# Substitutions in a minibinder against LrpC

The target is LrpC, a helix-turn-helix transcriptional regulator from Bacilli. Its binding site comprises a β-strand near the end of the chain shown, the loop that follows it, and neighboring helix and strand surfaces.

Target sequence: MDRTDRKILSLLENNGRMSMKELAHEVSLTAPATKERVNKLEESGVIKGYKTEISLEKLDRSITAFILFETDRCKDFYQFSLNHPEVLECHRLAGQYSYLIKISTFSMETLEDFVDEAIKYGKSSTHLIFSSASKNVFSGEEM

Starting design, 88 residues: GLLAEFDALIREAEEAGASPEDLAFYRRGRGVLDYLLNAPANGDYEVTTDEPPEPSPEATDNERAARRIHMRSAELLIEAARRARRRR

Modelled complex:
């Protein structure tokens, strides 16, 4: 993977709807050459897919939390979590805790409703997220 | 109390020129604070926040105020969560 591929990845991380024409212009290639590079990144699995970034705030789902969960009913809890519409992520952990859940809810009351149901499977520790930061994986290289 | 202090932080943010989005963020935080202080909680709650870097020497007064308001509002939420846990 060269500098051109890294710049393509950076541009697409910032705008997944960028046309091949726009992308080719930014990396100083022809559109067919750019499309070939993008196709190879997709085929190799470096690009796993494309997602829409959705504002939880605009959906009024602004209460977010990580929940650390200790359970000896791992299969049942996993299915419960995946079937719950407000659960965004479910991660199996090694060590004392069995799972880390990310959830977004409309209110503290609905978050507590989830917790009340979830504790039937074990013990939880709920970490309300006040603020967070994230970064893109790639930054573009200049030619 | 904690609610009164949080309301004062919101006023400070407004006076410092906080965006409508930032003010909405703090007002949602106020709702969470109120819930933690006044409602019975069945969960074991903690509050998690980032720690923004120290301001540069070139930071404006408004930028310094925004950072201070962010940190203090998080502290109030952490304290409210601690009080809720002690009530359990």
């Amino acid at each position: 993977m060269d500098r051109t591929d890294r710049k393509i990845l950076s541009l697409l991380e910032n705008n997944g709807r960028m046309s091949m024409k726009e992308l080719a212009h930014e990396v100083s290639l022809t559109a067919p050459a750019t499309k070939e590079r993008v196709n190879k990144l997709e085929e190799s699995g470096v690009i796993k897919g494309y997602k829409t970034e959705i504002s939880l705030e605009k959906l009024d789902r602004s209460i977010t939390a990580f929940i650390l969960f200790e359970t000896d009913r791992c299969k049942d809890f996993y299915q419960f979590s995946l079937n719950h519409p407000e659960v965004l992520e479910c991660h199996r952990l090694a060590g004392q805790y069995s799972y880390l859940i990310k959830i977004s809810t409309f209110s503290m009351e609905t978050l507590e409703d989830f917790v009340d149901e979830a504790i039937k499977y074990g013990k939880s520790s709920t970490h309300l997220i006040f603020s967070s930061a994230s970064k893109n994986v790639f930054s573009g290289e200049e030619m | 109390g904690l609610l009164a202090e949080f309301d004062a932080l919101i006023r400070e943010a407004e006076e410092a020129g906080a965006s409508p989005e930032d003010l909405a963020f703090y007002r949602r935080g106020r709702g969470v604070l109120d819930y933690l202080l006044n409602a019975p909680a069945n969960g074991d709650y903690e509050v998690t926040t980032d720690e923004p870097p120290e301001p540069s020497p070139e930071a404006t007064d408004n930028e310094r105020a925004a950072r201070r308001i962010h940190m203090r509002s998080a502290e109030l939420l952490i304290e409210a969560a601690r009080r809720a846990r002690r009530r359990r």

The binder's strand pairs with target Thr126, Leu128 and Phe130 through backbone hydrogen bonds. Its second helix lies against target residues including Met108 and Leu128, and its third helix meets Phe130. All structures and binding effects here are computed rather than measured, and may be mistaken. Each trial modifies the reference, meaning the best design so far, and is compared with it. The starting design is the first reference.

## Trial 1: Glu46→Val

Valine replaces binder Glu46, a strand residue that rests against target His127 and makes backbone hydrogen bonds with Thr126 and Leu128. The variant ranks lower and is set aside. It cannot be placed reliably on the target, so contacts offer no explanation. Valine's general preference for strands is apparently not enough here.

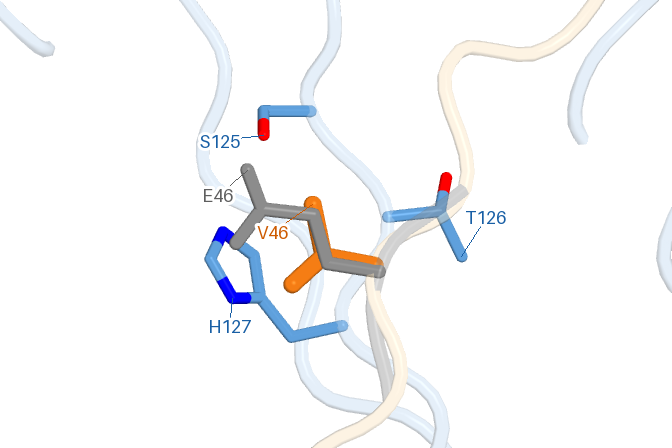
Glu46→Val near target Ser125, Thr126 and His127, with the old side chain in gray, the new one in orange and target residues in blue. The close-ups each come from a single predicted structure, whose polar contacts are dashed; only those that persist from model to model count as bonds in the text.

## Trial 2: His70→Gln

His70, in the binder's third helix, contacts target Phe130 and hydrogen-bonds to Ser131. Changing it to glutamine is predicted to weaken binding, so histidine stays. The resulting binding mode is uncertain. Glutamine can still form hydrogen bonds, which suggests that the shape or aromatic character of the ring matters.

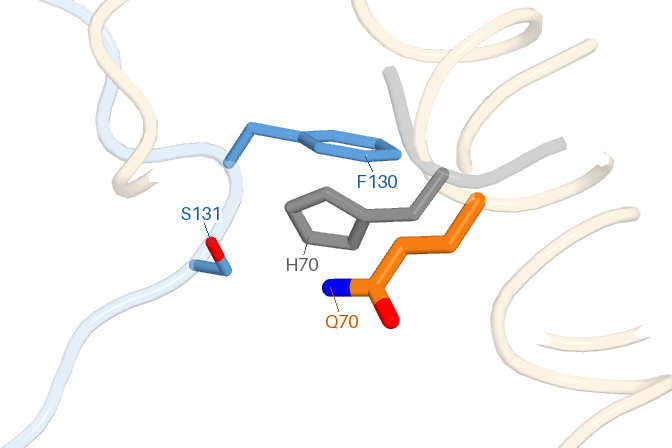
His70→Gln beside target Phe130 and Ser131.

## Trial 3: Leu36→Lys + Gly43→Ile

Leu36, in the binder's second helix, sits against target Leu128, while binder loop residue Gly43 only grazes target Glu112 and Val115. With lysine and isoleucine in their places, the design underperforms in silico and is dropped. No dependable model of the complex emerges. A charge beside a hydrophobic patch or a less flexible loop could be responsible, and the trial does not separate them.

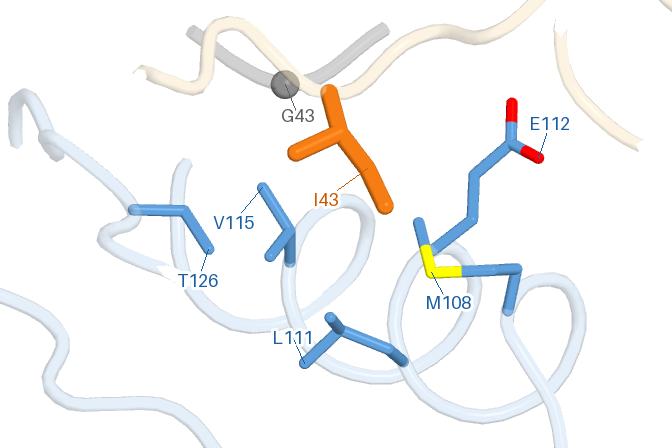
Gly43→Ile with target Met108, Leu111, Glu112, Val115 and Thr126.

## Trial 4: Val47→Met

Binder strand residue Val47, which touches target Leu128, becomes methionine. The calculation disfavors this substitution, and valine remains. The variant's position on the target is unresolved, but a compact, β-branched side chain may fit here better than a long, flexible one.

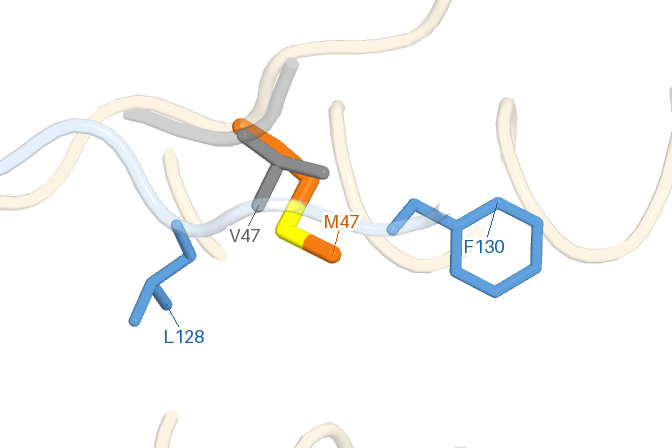
Val47→Met near target Leu128 and Phe130.

## Trial 5: Glu46→Trp + Thr48→Ile

Both substitutions lie on the same face of the binder's strand. Glu46 contacts target His127 and pairs with Thr126 and Leu128, whereas Thr48 contributes only backbone hydrogen bonds, to target Leu128 and Phe130. The variant is predicted to bind far better and becomes the reference.

The backbone pairing persists. Binder Trp46 stays against target His127 and adds a hydrogen bond to Ser125, while binder Ile48 packs against target Phe66, His127 and Ile129. Covering more nonpolar surface probably reinforces the paired strands, although neither substitution can be credited alone.

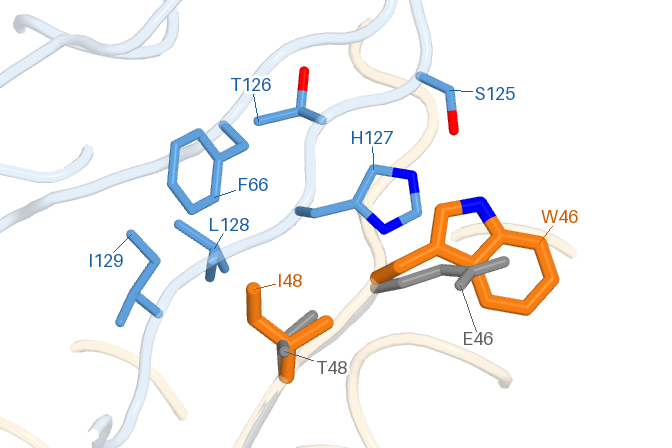
Glu46→Trp + Thr48→Ile with target Phe66 and Ser125 through Ile129.

## Trial 6: Ala74→Glu + Leu77→Phe

Ala74 and Leu77, in the binder's third helix, both lie against target Phe130. Replacing them with glutamate and phenylalanine gives a design that ranks far lower, and neither is kept. The complex cannot be modelled with confidence. Added charge, added bulk or both may disrupt the fit around the target's ring.

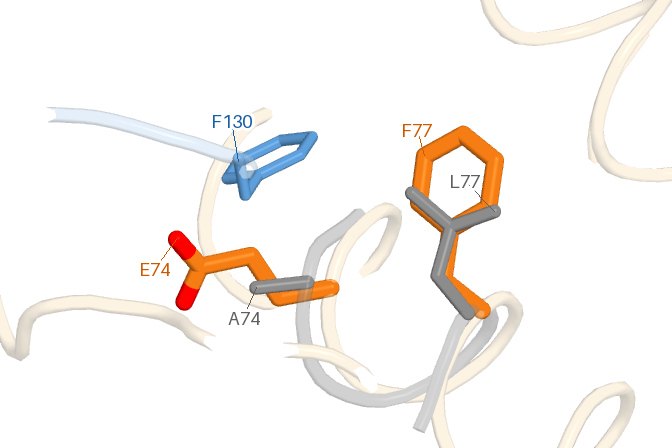
Ala74→Glu + Leu77→Phe around target Phe130.

## Trial 7: Ala41→Tyr + Ile48→His

Binder loop residue Ala41, in marginal contact with target Glu112, becomes tyrosine. Binder Ile48, which covers target Phe66, His127 and Ile129, becomes histidine. Together they are predicted to weaken binding, leaving the reference unchanged.

Tyr41 finds no lasting contact with the target. His48 keeps the strand pairing and hydrogen-bonds to target His127 but no longer reaches Phe66. Hydrogen bonds around target Glu112 also rearrange. Poorer hydrophobic packing at position 48 is a plausible cause, though the loop substitution may contribute.

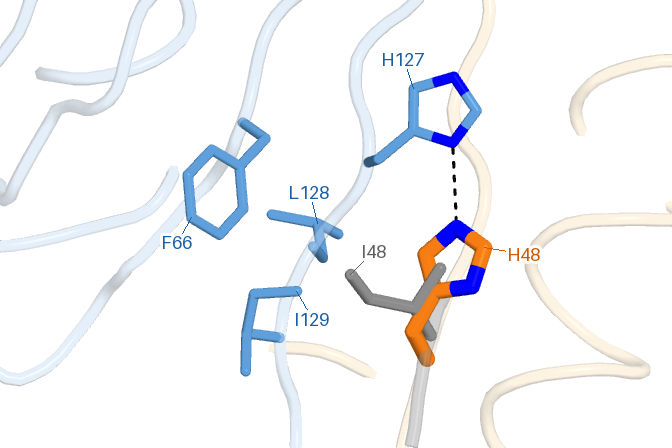
Ile48→His with target Phe66, His127, Leu128 and Ile129.

## Trial 8: Val47→Ser

Serine takes the place of binder Val47, next to target Leu128. The reference outperforms this variant in silico and is retained. Ser47 hydrogen-bonds to target His127 and pairs with the backbone of Thr126 and Leu128, but the packing against Leu128 disappears. Binder Asn42 and Asp44 also lose their earlier hydrogen bonds, although others form nearby. The new polar contacts seem not to compensate for the loss of valine's nonpolar fit.

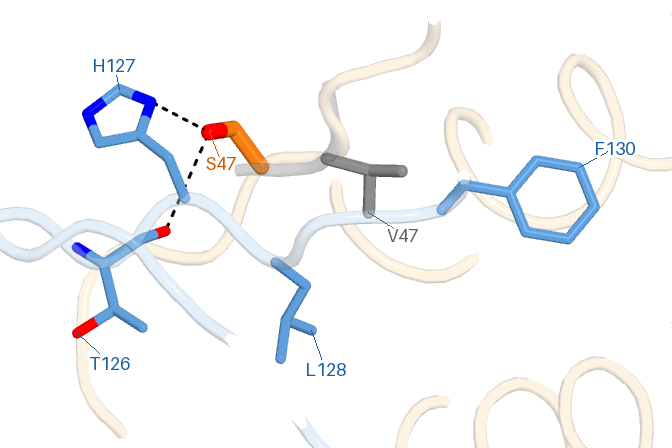
Val47→Ser among target Thr126, His127, Leu128 and Phe130.

## Trial 9: Ala41→Pro + Trp46→Glu

Proline replaces binder Ala41, at the fringe of target Glu112, and glutamate returns in place of binder Trp46, whose side chain engages target Ser125 and His127. This combination is predicted to bind worse and is not carried forward.

Glu46 retains the backbone pairing and the contact with target His127 but lacks the bond to Ser125, and binder Ile48 loses touch with target Phe66. This is consistent with a contribution from tryptophan, although proline could also strain the loop.

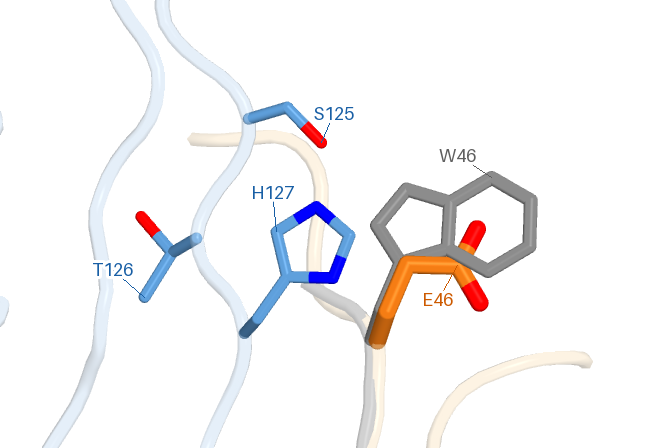
Trp46→Glu beside target Ser125, Thr126 and His127.

## Trial 10: Tyr45→Arg

Binder strand residue Tyr45 nestles against target Met108, Thr126 and Leu128 and hydrogen-bonds to Glu112. Arginine here is strongly disfavored by the calculation, so tyrosine stays. No trustworthy bound arrangement is found. Although arginine could in principle pair with target Glu112, it probably cannot replace an aromatic ring on this largely nonpolar patch.

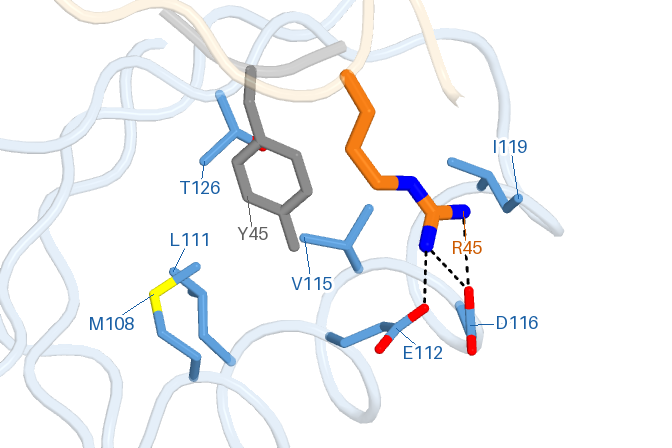
Tyr45→Arg with target residues including Met108, Leu111, Glu112 and Thr126.

## Trial 11: Val47→Leu + Ala74→Glu

Binder Val47, on target Leu128, becomes leucine, and binder Ala74, on target Phe130, becomes glutamate. The design ranks lower and is discarded. Despite being larger, Leu47 only brushes target Leu128. Glu74 still contacts target Phe130, but binder Thr49 and Asp50 lose hydrogen bonds to target Ser131. Either substitution might shift the end of the binder's strand.

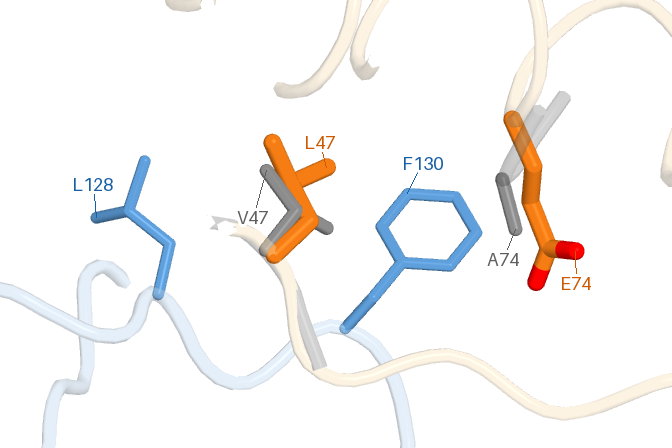
Val47→Leu + Ala74→Glu with target Leu128 and Phe130.

## Trial 12: Trp46→His

Histidine replaces binder Trp46, which lies on target His127 and hydrogen-bonds to Ser125. The substitution is predicted to strengthen binding and joins Ile48 in the new reference.

His46 makes the same contacts as tryptophan, including the backbone pairing. Elsewhere, the backbone of binder Gly43 gains a hydrogen bond to target Thr126, while binder Ile48 loses contact with target Phe66. These changes do not clearly explain the gain, though a smaller polar ring may be easier to accommodate.

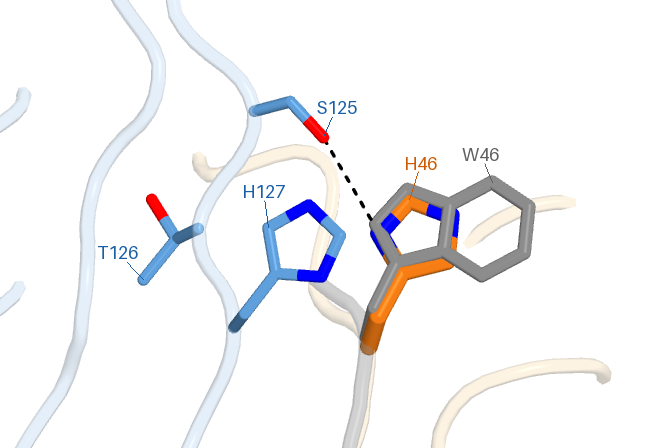
Trp46→His near target Ser125, Thr126 and His127.

## Trial 13: Tyr35→Arg + Tyr45→Phe

Tyr35, in the binder's second helix, touches target Met108 and Glu109. Binder Tyr45 contacts target Met108, Leu111, Thr126 and Leu128 and hydrogen-bonds to Glu112. With arginine and phenylalanine at these positions, the variant underperforms in silico, and both tyrosines stay.

Arg35 forms salt bridges with target Glu109 and Glu112, while Phe45 preserves the ring's packing but loses the hydrogen bond. Exposed salt bridges often yield little net benefit, because charged groups must shed water to pair. That cost or the missing hydroxyl at position 45 could account for the result.

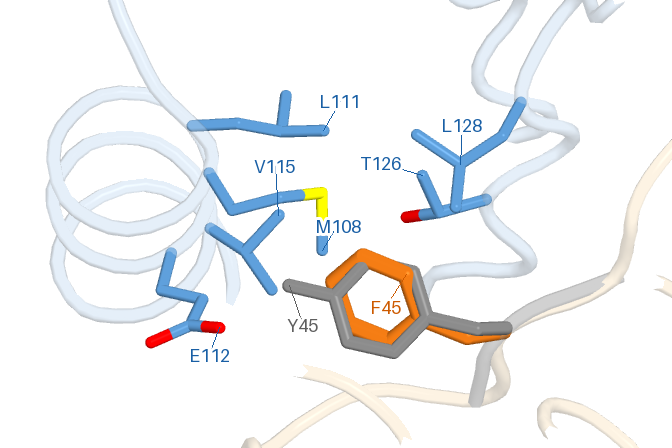
Tyr45→Phe with target Met108, Leu111, Glu112, Val115, Thr126 and Leu128.

## Trial 14: Phe25→Arg

Phe25, which reaches target Phe130 from the binder's second helix, becomes arginine. The calculation favors this design, making it the reference.

Arg25 contacts both Phe130 and Ser131 of the target. Binder Tyr26 now meets target Phe130 as well, and binder Ile48 regains target Phe66 and Ile129, although binder Arg28 and Asp50 give up some contact. Arginine may suit this border between nonpolar and polar surface, since its aliphatic stem can lie against a ring while its charged tip stays solvated.

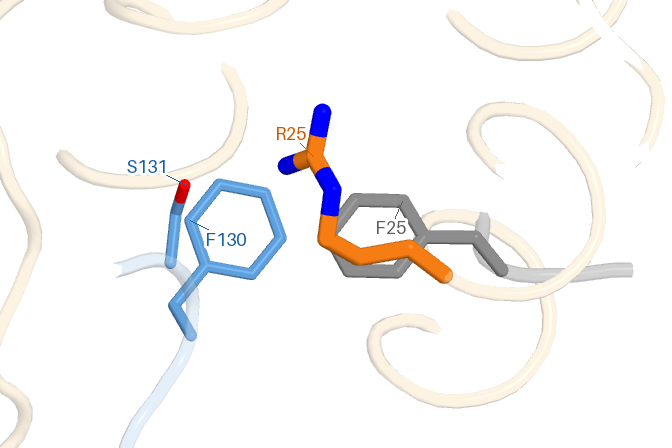
Phe25→Arg beside target Phe130 and Ser131.

## Trial 15: Ala74→Glu

Binder Ala74, against target Phe130, changes to glutamate with no accompanying substitution. The variant is predicted to bind far worse, and alanine is retained.

Glu74 still touches target Phe130, but binder Arg25, Val47 and Thr49 lose their packing against target Ser131, Leu128 and Phe130, respectively. A larger, charged side chain probably crowds the ring and displaces its neighbors. Glutamate may therefore also contribute to the losses in trials 6 and 11.

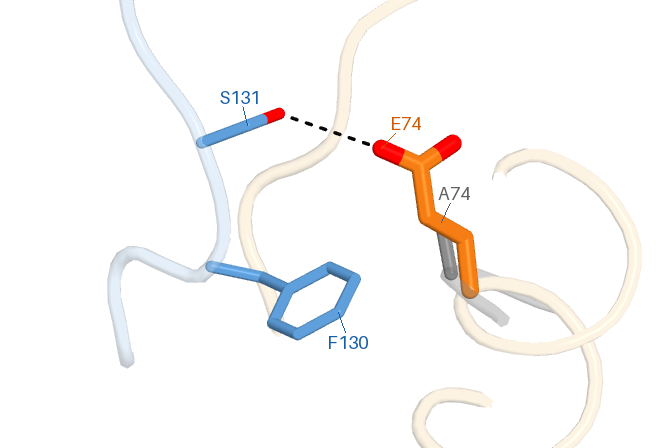
Ala74→Glu near target Phe130 and Ser131.

## Trial 16: Asp50→Asn

Binder loop residue Asp50 hydrogen-bonds to target Ser131 and lies against Ser131 and Ser132. The asparagine variant ranks about the same, so the reference stands. Asn50 keeps these contacts and adds hydrogen bonding, including to the backbone of target Ser132. Either small polar side chain appears adequate, perhaps because the added bonds merely replace bonds to water.

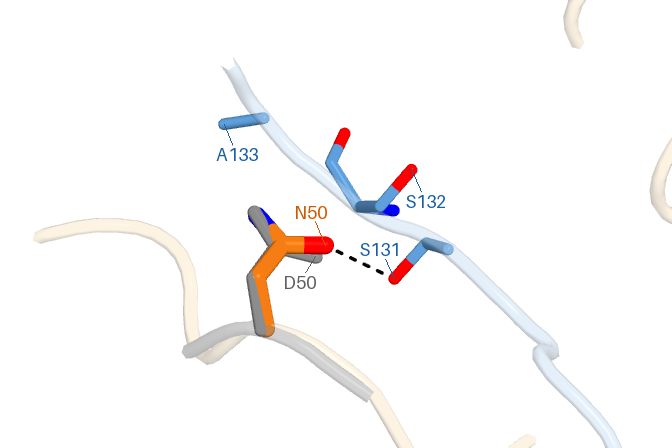
Asp50→Asn with target Ser131, Ser132 and Ala133.

## Phe25→Arg + Glu46→His + Thr48→Ile

The best design overall is the reference from trial 14, which carries these three substitutions. It ranks far higher than the starting design, and its interface is predicted with confidence.

Final sequence: GLLAEFDALIREAEEAGASPEDLARYRRGRGVLDYLLNAPANGDYHVITDEPPEPSPEATDNERAARRIHMRSAELLIEAARRARRRR

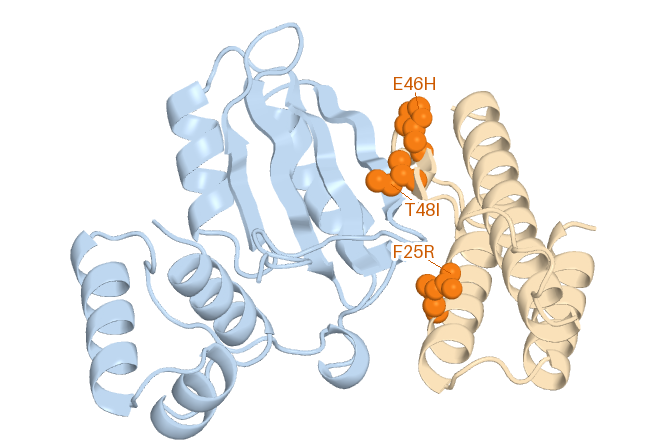
The whole final complex, with the target in pale blue, the binder in pale orange and the side chains that differ from the start as orange spheres.

The predictions favor a binder strand that pairs with LrpC from Thr126 to Phe130 and adds well-fitted side chains on both faces. On one face, binder position 46 does best with a hydrogen-bonding ring against target His127, histidine ranking above tryptophan. Isoleucine at binder position 48 covers target Phe66 and Ile129, although its effect is never isolated. On the other face, the calculation prefers binder Tyr45 against target Met108 and Leu111, and compact binder Val47 against target Leu128.

Around target Phe130, the favored binder has a small alanine at 74, histidine at 70 and arginine at 25. It also retains Leu77 there and Leu36 by target Leu128, both varied only in combination. Binder position 50 accepts aspartate or asparagine.

The predictions argue most strongly against arginine at binder position 45 and glutamate at 74, both of which bring charge to nonpolar contacts. They also disfavor valine at 46, methionine or serine at 47 and glutamine at 70, and they do not reward extra hydrogen bonds gained at the expense of packing.